Target, a DUF3224 domain-containing protein from Pseudoclavibacter: MRAESSFTIEAWDANGRAVGIETAAPLGGAFIVRAISGGDIEGRSEVLFAGAFNEKHGSGTYVAIDAFEGSIAGRTGTLAFWHANTVARGRPAAGGGVLHVVPDSGTGELTGASGTGEIIARGDDHTLVLQIEFDGADDVEIDGEVFAGEVEAGSSKSEA

Starting minibinder, 91 residues: MTLEEIKEKVRRIAENPDEDAPKQLKAVLKEIWRYIKQDSDLYEDEDLENKYNFASWYAMMLMARPKDNAAEEMADAIFSLIRFVKEREAR

The two are predicted to dock like this:
Amino acid sequence: MRAESSFTIEAWDANGRAVGIETAAPLGGAFIVRAISGGDIEGRSEVLFAGAFNEKHGSGTYVAIDAFEGSIAGRTGTLAFWHANTVARGRPAAGGGVLHVVPDSGTGELTGASGTGEIIARGDDHTLVLQIEFDGADDVEIDGEVFAGEVEAGSSKSEA
Amino acid sequence: MTLEEIKEKVRRIAENPDEDAPKQLKAVLKEIWRYIKQDSDLYEDEDLENKYNFASWYAMMLMARPKDNAAEEMADAIFSLIRFVKEREAR
């Protein structure tokens, strides 16, 4: 299913140790808080962000991983997703944007969530889009085992 | 707020930066976006959007990697953005 909402950044803090190795695209890391509302997704996320940018050429990459708490299409819980984007010389790189739900990161009604998505930026107007499925949660929870619900006897299964 | 007022604000922040200067300059980027949104020709200009997005991400990186001259680098990027907005207004 598709879920989308706008978000704003409510906090932005430099976090962590200074990076000593300097490339032509110096690396930095931050802690971010997003407020997500106005659509199918309501809540907040806390984010570990890393970016490396060359201002002179207008090129760079960020990567981020969010810990979300709230609701998605009326399902309440927590979820993790990571995303990245690359720009090359002032333009989005071909195939540059990605977002993936972290497998098995869901809790509560978000248990068993998986999927993809994207961050859409129109300047300061940001949209979070998730293409998300919940098939793994309801099929698996009754067996109570680690990766999949095929546990027949409740004994430990060795899943290497 | 006009672009000239925003430009003067940037100059003042960068002239004697304190530890909050990067956050203040990031807030100025929000003011620039509000200015852009009030004019549909600017708002629908993809080159301007790309220029803005880069400036915003670059500022994000500078706040994520505080440097002795981060406020100066942010201000330079914002001045470049303001100049681009003015050029697009004049078309």
């Amino acid at each position: 299913m598709r879920a989308e909402s706008s978000f704003t950044i409510e906090a932005w803090d430099a976090n962590g140790r200074a990076v000593g190795i300097e490339t032509a695209a110096p690396l930095g890391g931050a802690f971010i808080v997003r407020a997500i509302s106005g659509g199918d997704i309501e809540g907040r996320s806390e984010v570990l962000f890393a970016g490396a940018f060359n201002e002179k050429h207008g090129s760079g990459t960020y990567v981020a991983i969010d810990a979300f708490e709230g609701s998605i299409a009326g399902r309440t819980g927590t979820l993790a997703f990571w995303h990245a984007n690359t720009v090359a010389r002032g333009r989005p790189a071909a195939g540059g944007g990605v977002l993936h739900v972290v497998p098995d990161s869901g809790t509560g009604e978000l248990t068993g969530a998986s999927g993809t998505g994207e961050i859409i930026a129109r300047g300061d107007d940001h949209t979070l889009v998730l293409q998300i499925e919940f098939d793994g949660a309801d099929d698996v929870e009754i067996d109570g085992e680690v990766f999949a619900g095929e546990v027949e006897a409740g004994s430990s299964k060795s899943e290497a | 707020m006009t672009l000239e007022e925003i430009k003067e604000k940037v100059r003042r922040i960068a002239e004697n930066p304190d530890e909050d200067a990067p956050k203040q300059l990031k807030a100025v980027l929000k003011e620039i976006w509000r200015y852009i949104k009030q004019d549909s020709d600017l708002y629908e200009d993809e080159d301007l959007e790309n220029k803005y997005n880069f400036a915003s991400w670059y500022a994000m990186m500078l706040m994520a990697r505080p440097k002795d001259n981060a406020a100066e680098e942010m201000a330079d990027a914002i001045f470049s953005l303001i100049r681009f907005v003015k050029e697009r207004e004049a078309r």

The site is formed mainly by target strands bearing Trp12, Phe49, Phe53 and Val87, together with a turn running from Arg122 to Asp125. The binder lays its fourth helix across the strands, while residues from its second, third and fourth helices surround the turn. All structures and outcomes are computed rather than measured, with the effect of each replacement judged from how a predictive model rates the interface. Each candidate is made from, and compared with, the parent, meaning the best design so far.

Replacing binder Lys30 with Asn, in the second helix, gives a predicted loss. Lysine forms a salt bridge with target Asp124, whereas the shorter, neutral asparagine only grazes it. Binder Tyr52 also loses its packing against Asp124, suggesting that a long, positive side chain helps secure this part of the turn.

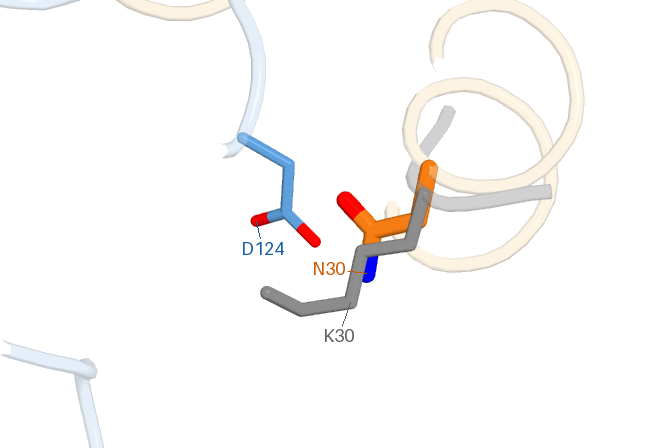
Binder Lys30 to Asn beside target Asp124, with the old side chain in gray, the new one in orange and the target in blue. Here and below, any dashes link polar atoms that lie close in one sampled model; some don't hold up in repeat predictions, and the text doesn't count them.

With Glu73 to Lys, in the binder's fifth helix, the modelled interface improves greatly. The glutamate has no consistent target contact, but lysine packs against target Glu55 and forms a salt bridge with it. Binder Trp57 also gains packing on target Gly58 and Ser59. Presenting an opposite charge to this acidic loop probably accounts for the gain. This candidate becomes the parent.

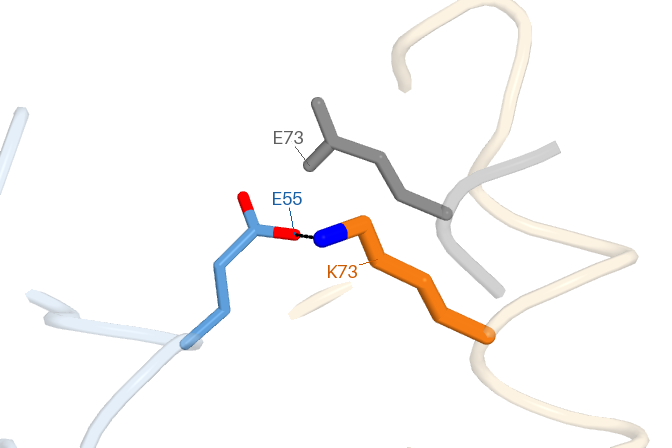
Binder Glu73 to Lys, with target Glu55.

Tyr52 to Lys, in the binder's fourth helix, brings a predicted loss. Tyrosine lies against target Gly123 and Asp124; lysine keeps the glycine contact and forms a salt bridge with the aspartate. However, the bridges from binder Lys30 to target Asp124 and from binder Lys73 to target Glu55 disappear. The new charge pair apparently does not make up for these and for the missing ring.

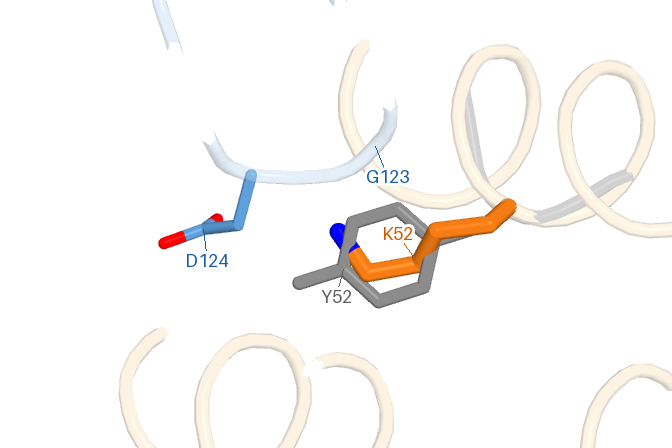
Binder Tyr52 to Lys, with target Gly123 and Asp124.

The modelled interface improves when Ala77, in the binder's fifth helix, is replaced with Ile. Neither residue makes a persistent target contact, although binder Tyr58 gains a hydrogen bond to the backbone of target Glu55. The larger hydrophobic side chain may act indirectly, by adjusting how the binder's helices sit together. The parent now carries both Lys73 and Ile77.

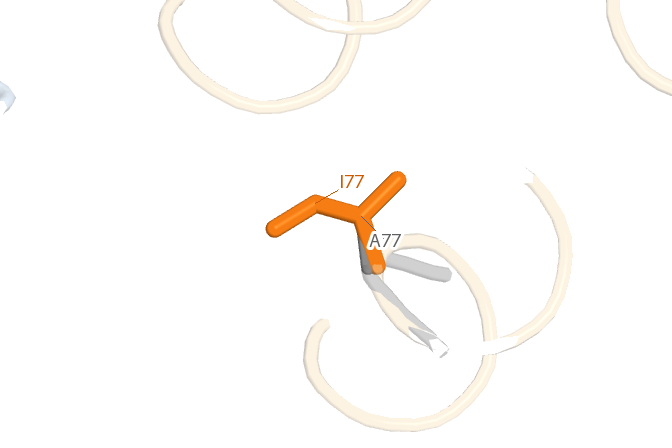
Binder Ala77 to Ile, with no target residue near enough to be drawn.

Trp57 to Asn, in the binder's fourth helix, causes a large predicted loss. The tryptophan covers target Phe53, Gly58, Ser59, Gly60, Tyr62 and Val87, while asparagine holds no lasting contact. Binder Phe54 also comes away from target Val87 and Gly90. Glycines leave a strand surface open to a broad, flat ring, and a small polar group probably cannot fill that space.

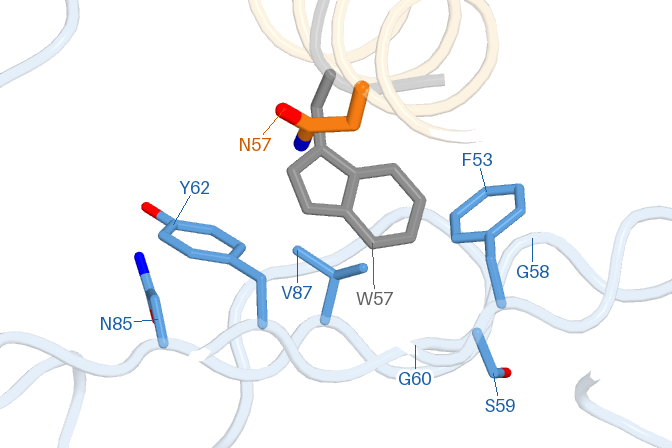
Binder Trp57 to Asn, with target Phe53, Gly58, Ser59, Gly60, Tyr62, Asn85 and Val87.

Replacing Leu62 with Val, further along the same helix, leaves the modelled interface essentially unchanged. Leucine packs against target Phe53, which the shorter valine hardly reaches. That contact appears dispensable, perhaps because other binder residues also cover Phe53. The parent keeps leucine.

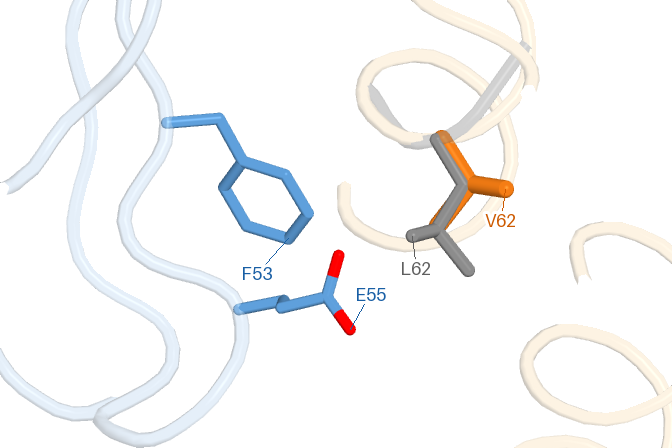
Binder Leu62 to Val, with target Phe53 and Glu55.

For Glu49 to Asn, in the binder's fourth helix, the modelled interface deteriorates. Glutamate packs against target Arg122 and pairs with its charge. Asparagine retains the packing and adds a hydrogen bond to the backbone of target Gly123, while binder Glu46 takes up a salt bridge with the arginine. The result suggests that an acid is better placed at position 49 than these substitutes are.

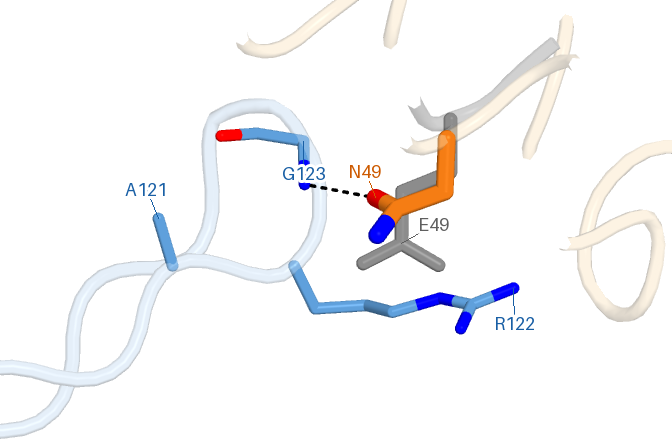
Binder Glu49 to Asn, with target Ala121, Arg122 and Gly123.

A predicted loss follows Ala64 to Tyr, at the end of the binder's fourth helix. Alanine fits against target Gly28 and Phe49, and its backbone hydrogen-bonds to that of Gly29. Tyrosine preserves this bond and reaches target Pro26, Leu27, Gly51 and Phe53, but leaves Phe49. Further away, binder Phe54 loses target Gly58 and Val87, and binder Asn53 loses its bond to target Ala121. The added bulk may shift the whole helix.

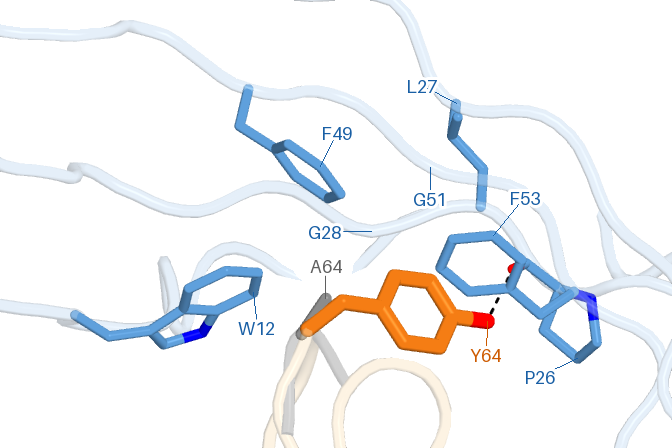
Binder Ala64 to Tyr, with target Trp12, Pro26, Leu27, Gly28, Phe49, Gly51 and Phe53.

Pro66 to Leu, in the loop after that helix, produces neither a clear predicted gain nor a loss. Proline rests on target Ala14, and leucine extends to Ala18 as well. Binder Lys67 also gains a salt bridge with target Glu22. These peripheral additions seem to count for little, and proline is retained.

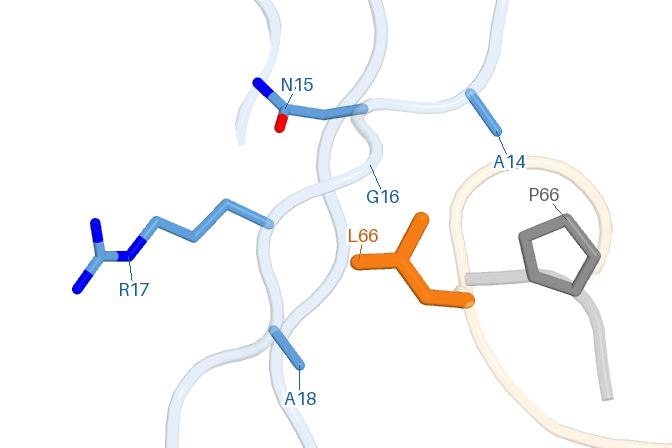
Binder Pro66 to Leu, with the old binder laid onto the new pose and target Ala14 through Ala18 drawn.

The modelled interface holds about level with Lys67 to Met, in the same binder loop. Both side chains merely brush target Glu55, so removing the charge probably sacrifices little. The parent is unchanged.

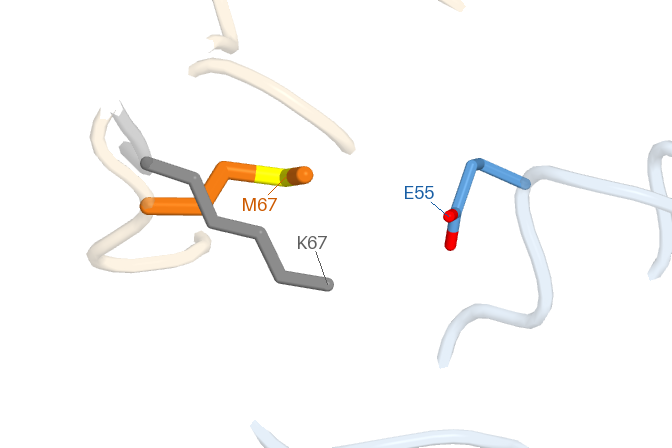
Binder Lys67 to Met, with target Glu55.

When Met61, in the binder's fourth helix, is replaced with Tyr, the modelled interface deteriorates. Methionine lies over target Gly51, Phe53, Gly60 and Tyr62. Tyrosine gives up the latter two for Ala52 and Pro26, hydrogen-bonding to the proline's backbone, and binder Trp57 loses contact with target Gly58. A flexible chain probably fits beside the tryptophan better than another rigid ring does.

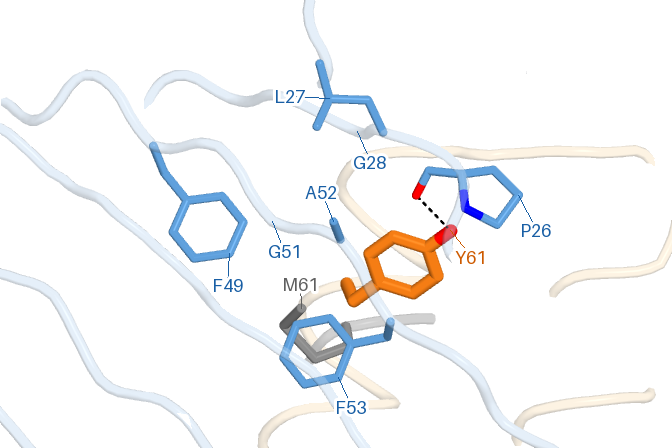
Binder Met61 to Tyr, with target Pro26, Phe49, Gly51, Ala52 and Phe53.

Binder Tyr52 to Leu results in a predicted loss. Leucine packs against target Gly123 and Asp124 just as tyrosine does, so the local contacts do not explain the difference. Binder Asn53 does lose its hydrogen bond to the backbone of target Ala121, hinting that the aromatic ring helps position its neighbor.

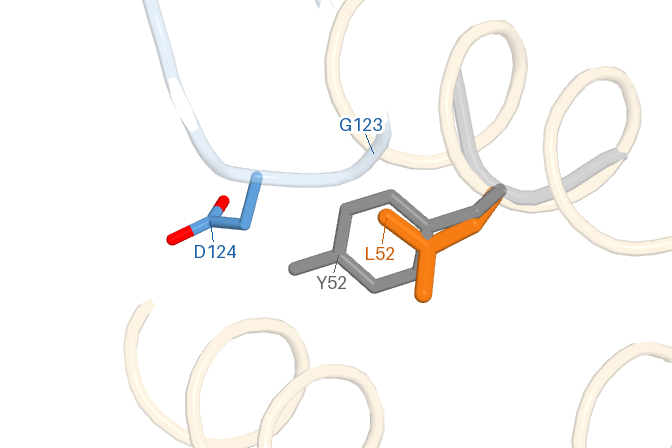
Binder Tyr52 to Leu, with target Gly123 and Asp124.

With Trp33 to Arg, in the binder's second helix, the modelled interface deteriorates sharply. Tryptophan packs along target Arg122, Gly123 and Asp124 and hydrogen-bonds to Asp125. Arginine keeps the Gly123 and Asp124 packing but loses the hydrogen bond and brings a positive charge close to Arg122. Binder Lys37 gains a salt bridge to target Asp124 as binder Lys30 loses its own. Repulsion and removal of the ring probably both contribute.

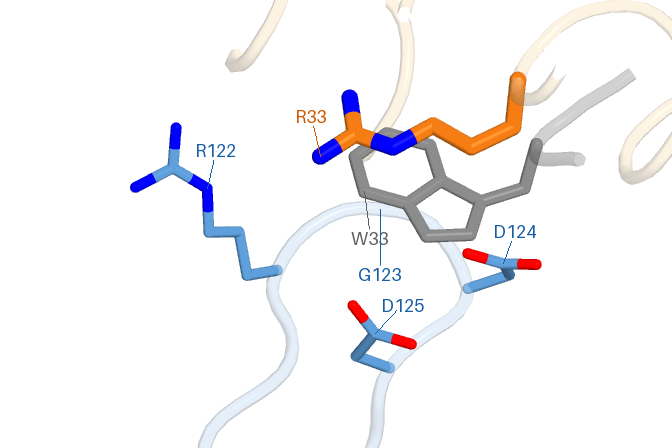
Binder Trp33 to Arg, with target Arg122, Gly123, Asp124 and Asp125.

Binder Lys67 to Arg makes no appreciable difference to the modelled interface. Arginine turns a glancing contact with target Glu55 into a salt bridge, but binder Lys73 already pairs with that glutamate, and another partner may be redundant. Lysine stays in the parent.

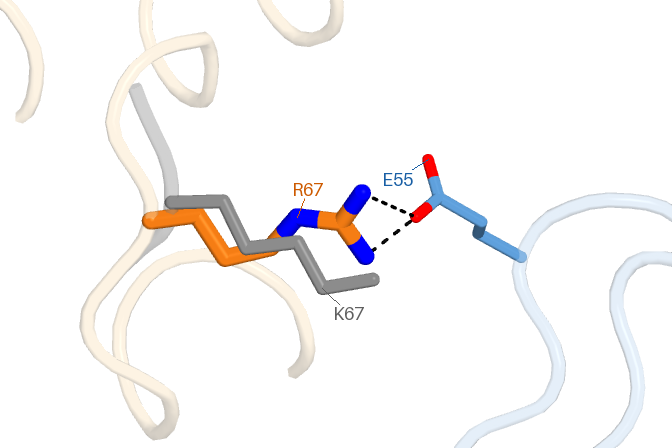
Binder Lys67 to Arg, with target Glu55.

Replacing Asn53 with Ile, in the binder's fourth helix, leads to a predicted loss. The asparagine amide hydrogen-bonds to the backbone of target Ala121 and Gly123. Isoleucine cannot form such bonds and makes only faint contact, which suggests that this exposed backbone needs a polar partner.

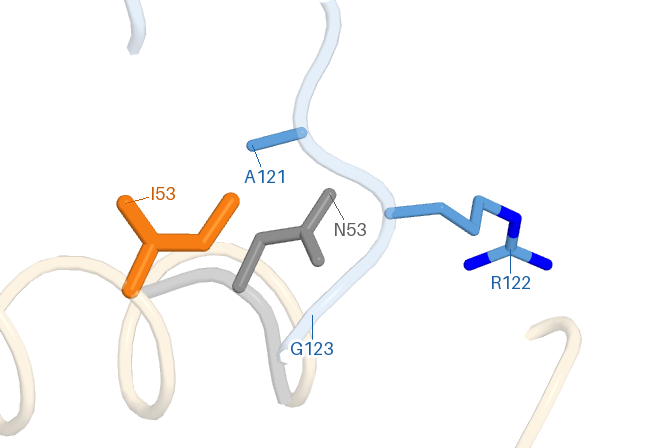
Binder Asn53 to Ile, with target Ala121, Arg122 and Gly123.

The modelled interface deteriorates with binder Tyr52 to Asn. The smaller residue still packs against target Gly123 but no longer against Asp124. Since lysine and leucine also fall short here, the broad aromatic face is the likeliest reason that tyrosine suits the turn.

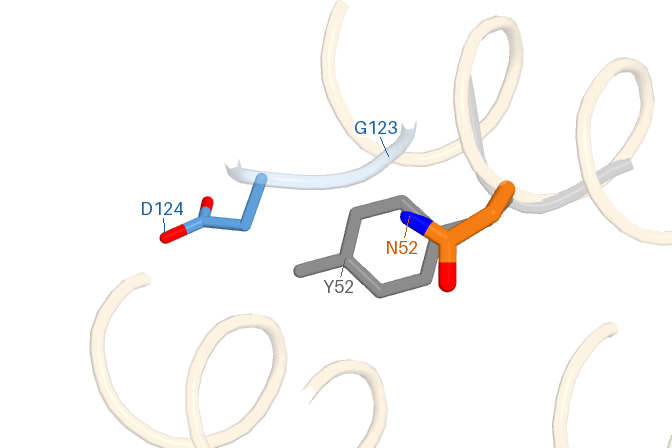
Binder Tyr52 to Asn, with target Gly123 and Asp124.

The best design overall carries Glu73 to Lys and Ala77 to Ile. Its interface is confidently modelled and represents a large predicted gain over the start.

Final sequence: MTLEEIKEKVRRIAENPDEDAPKQLKAVLKEIWRYIKQDSDLYEDEDLENKYNFASWYAMMLMARPKDNAAEKMADIIFSLIRFVKEREAR

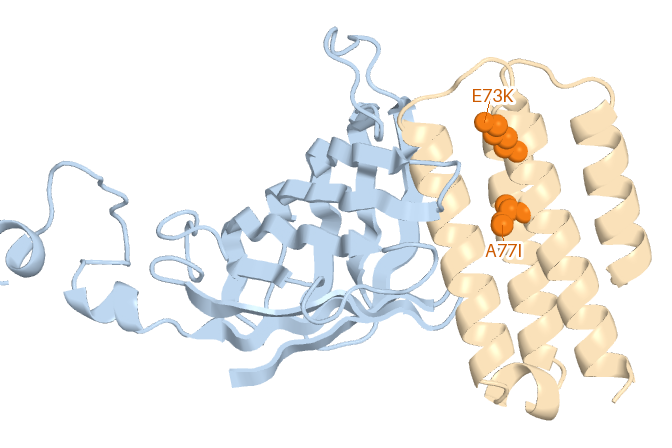
The whole final complex, with the target in pale blue, the binder in pale orange and the side chains that differ from the start as orange spheres.

Against this target, the predictions favor a close-fitting hydrophobic helix face across the strands: a large aromatic at binder position 57, flexible methionine at 61 and small alanine at 64. At the target's Arg122 to Asp125 turn, they favor aromatic rings at binder positions 33 and 52, a hydrogen-bonding amide at 53, an acid at 49 facing target Arg122 and a lysine at 30 facing target Asp124. A positive residue at binder position 73 complements target Glu55, and isoleucine is preferred to alanine at 77, apparently indirectly. Binder positions 62, 66 and 67 tolerate the replacements tried.

The predictions weigh most heavily against replacing binder Trp57 with a small polar residue or Trp33 with a positive one beside target Arg122. They also disfavor tyrosine at binder positions 61 and 64, and new contacts that come at the expense of established ones.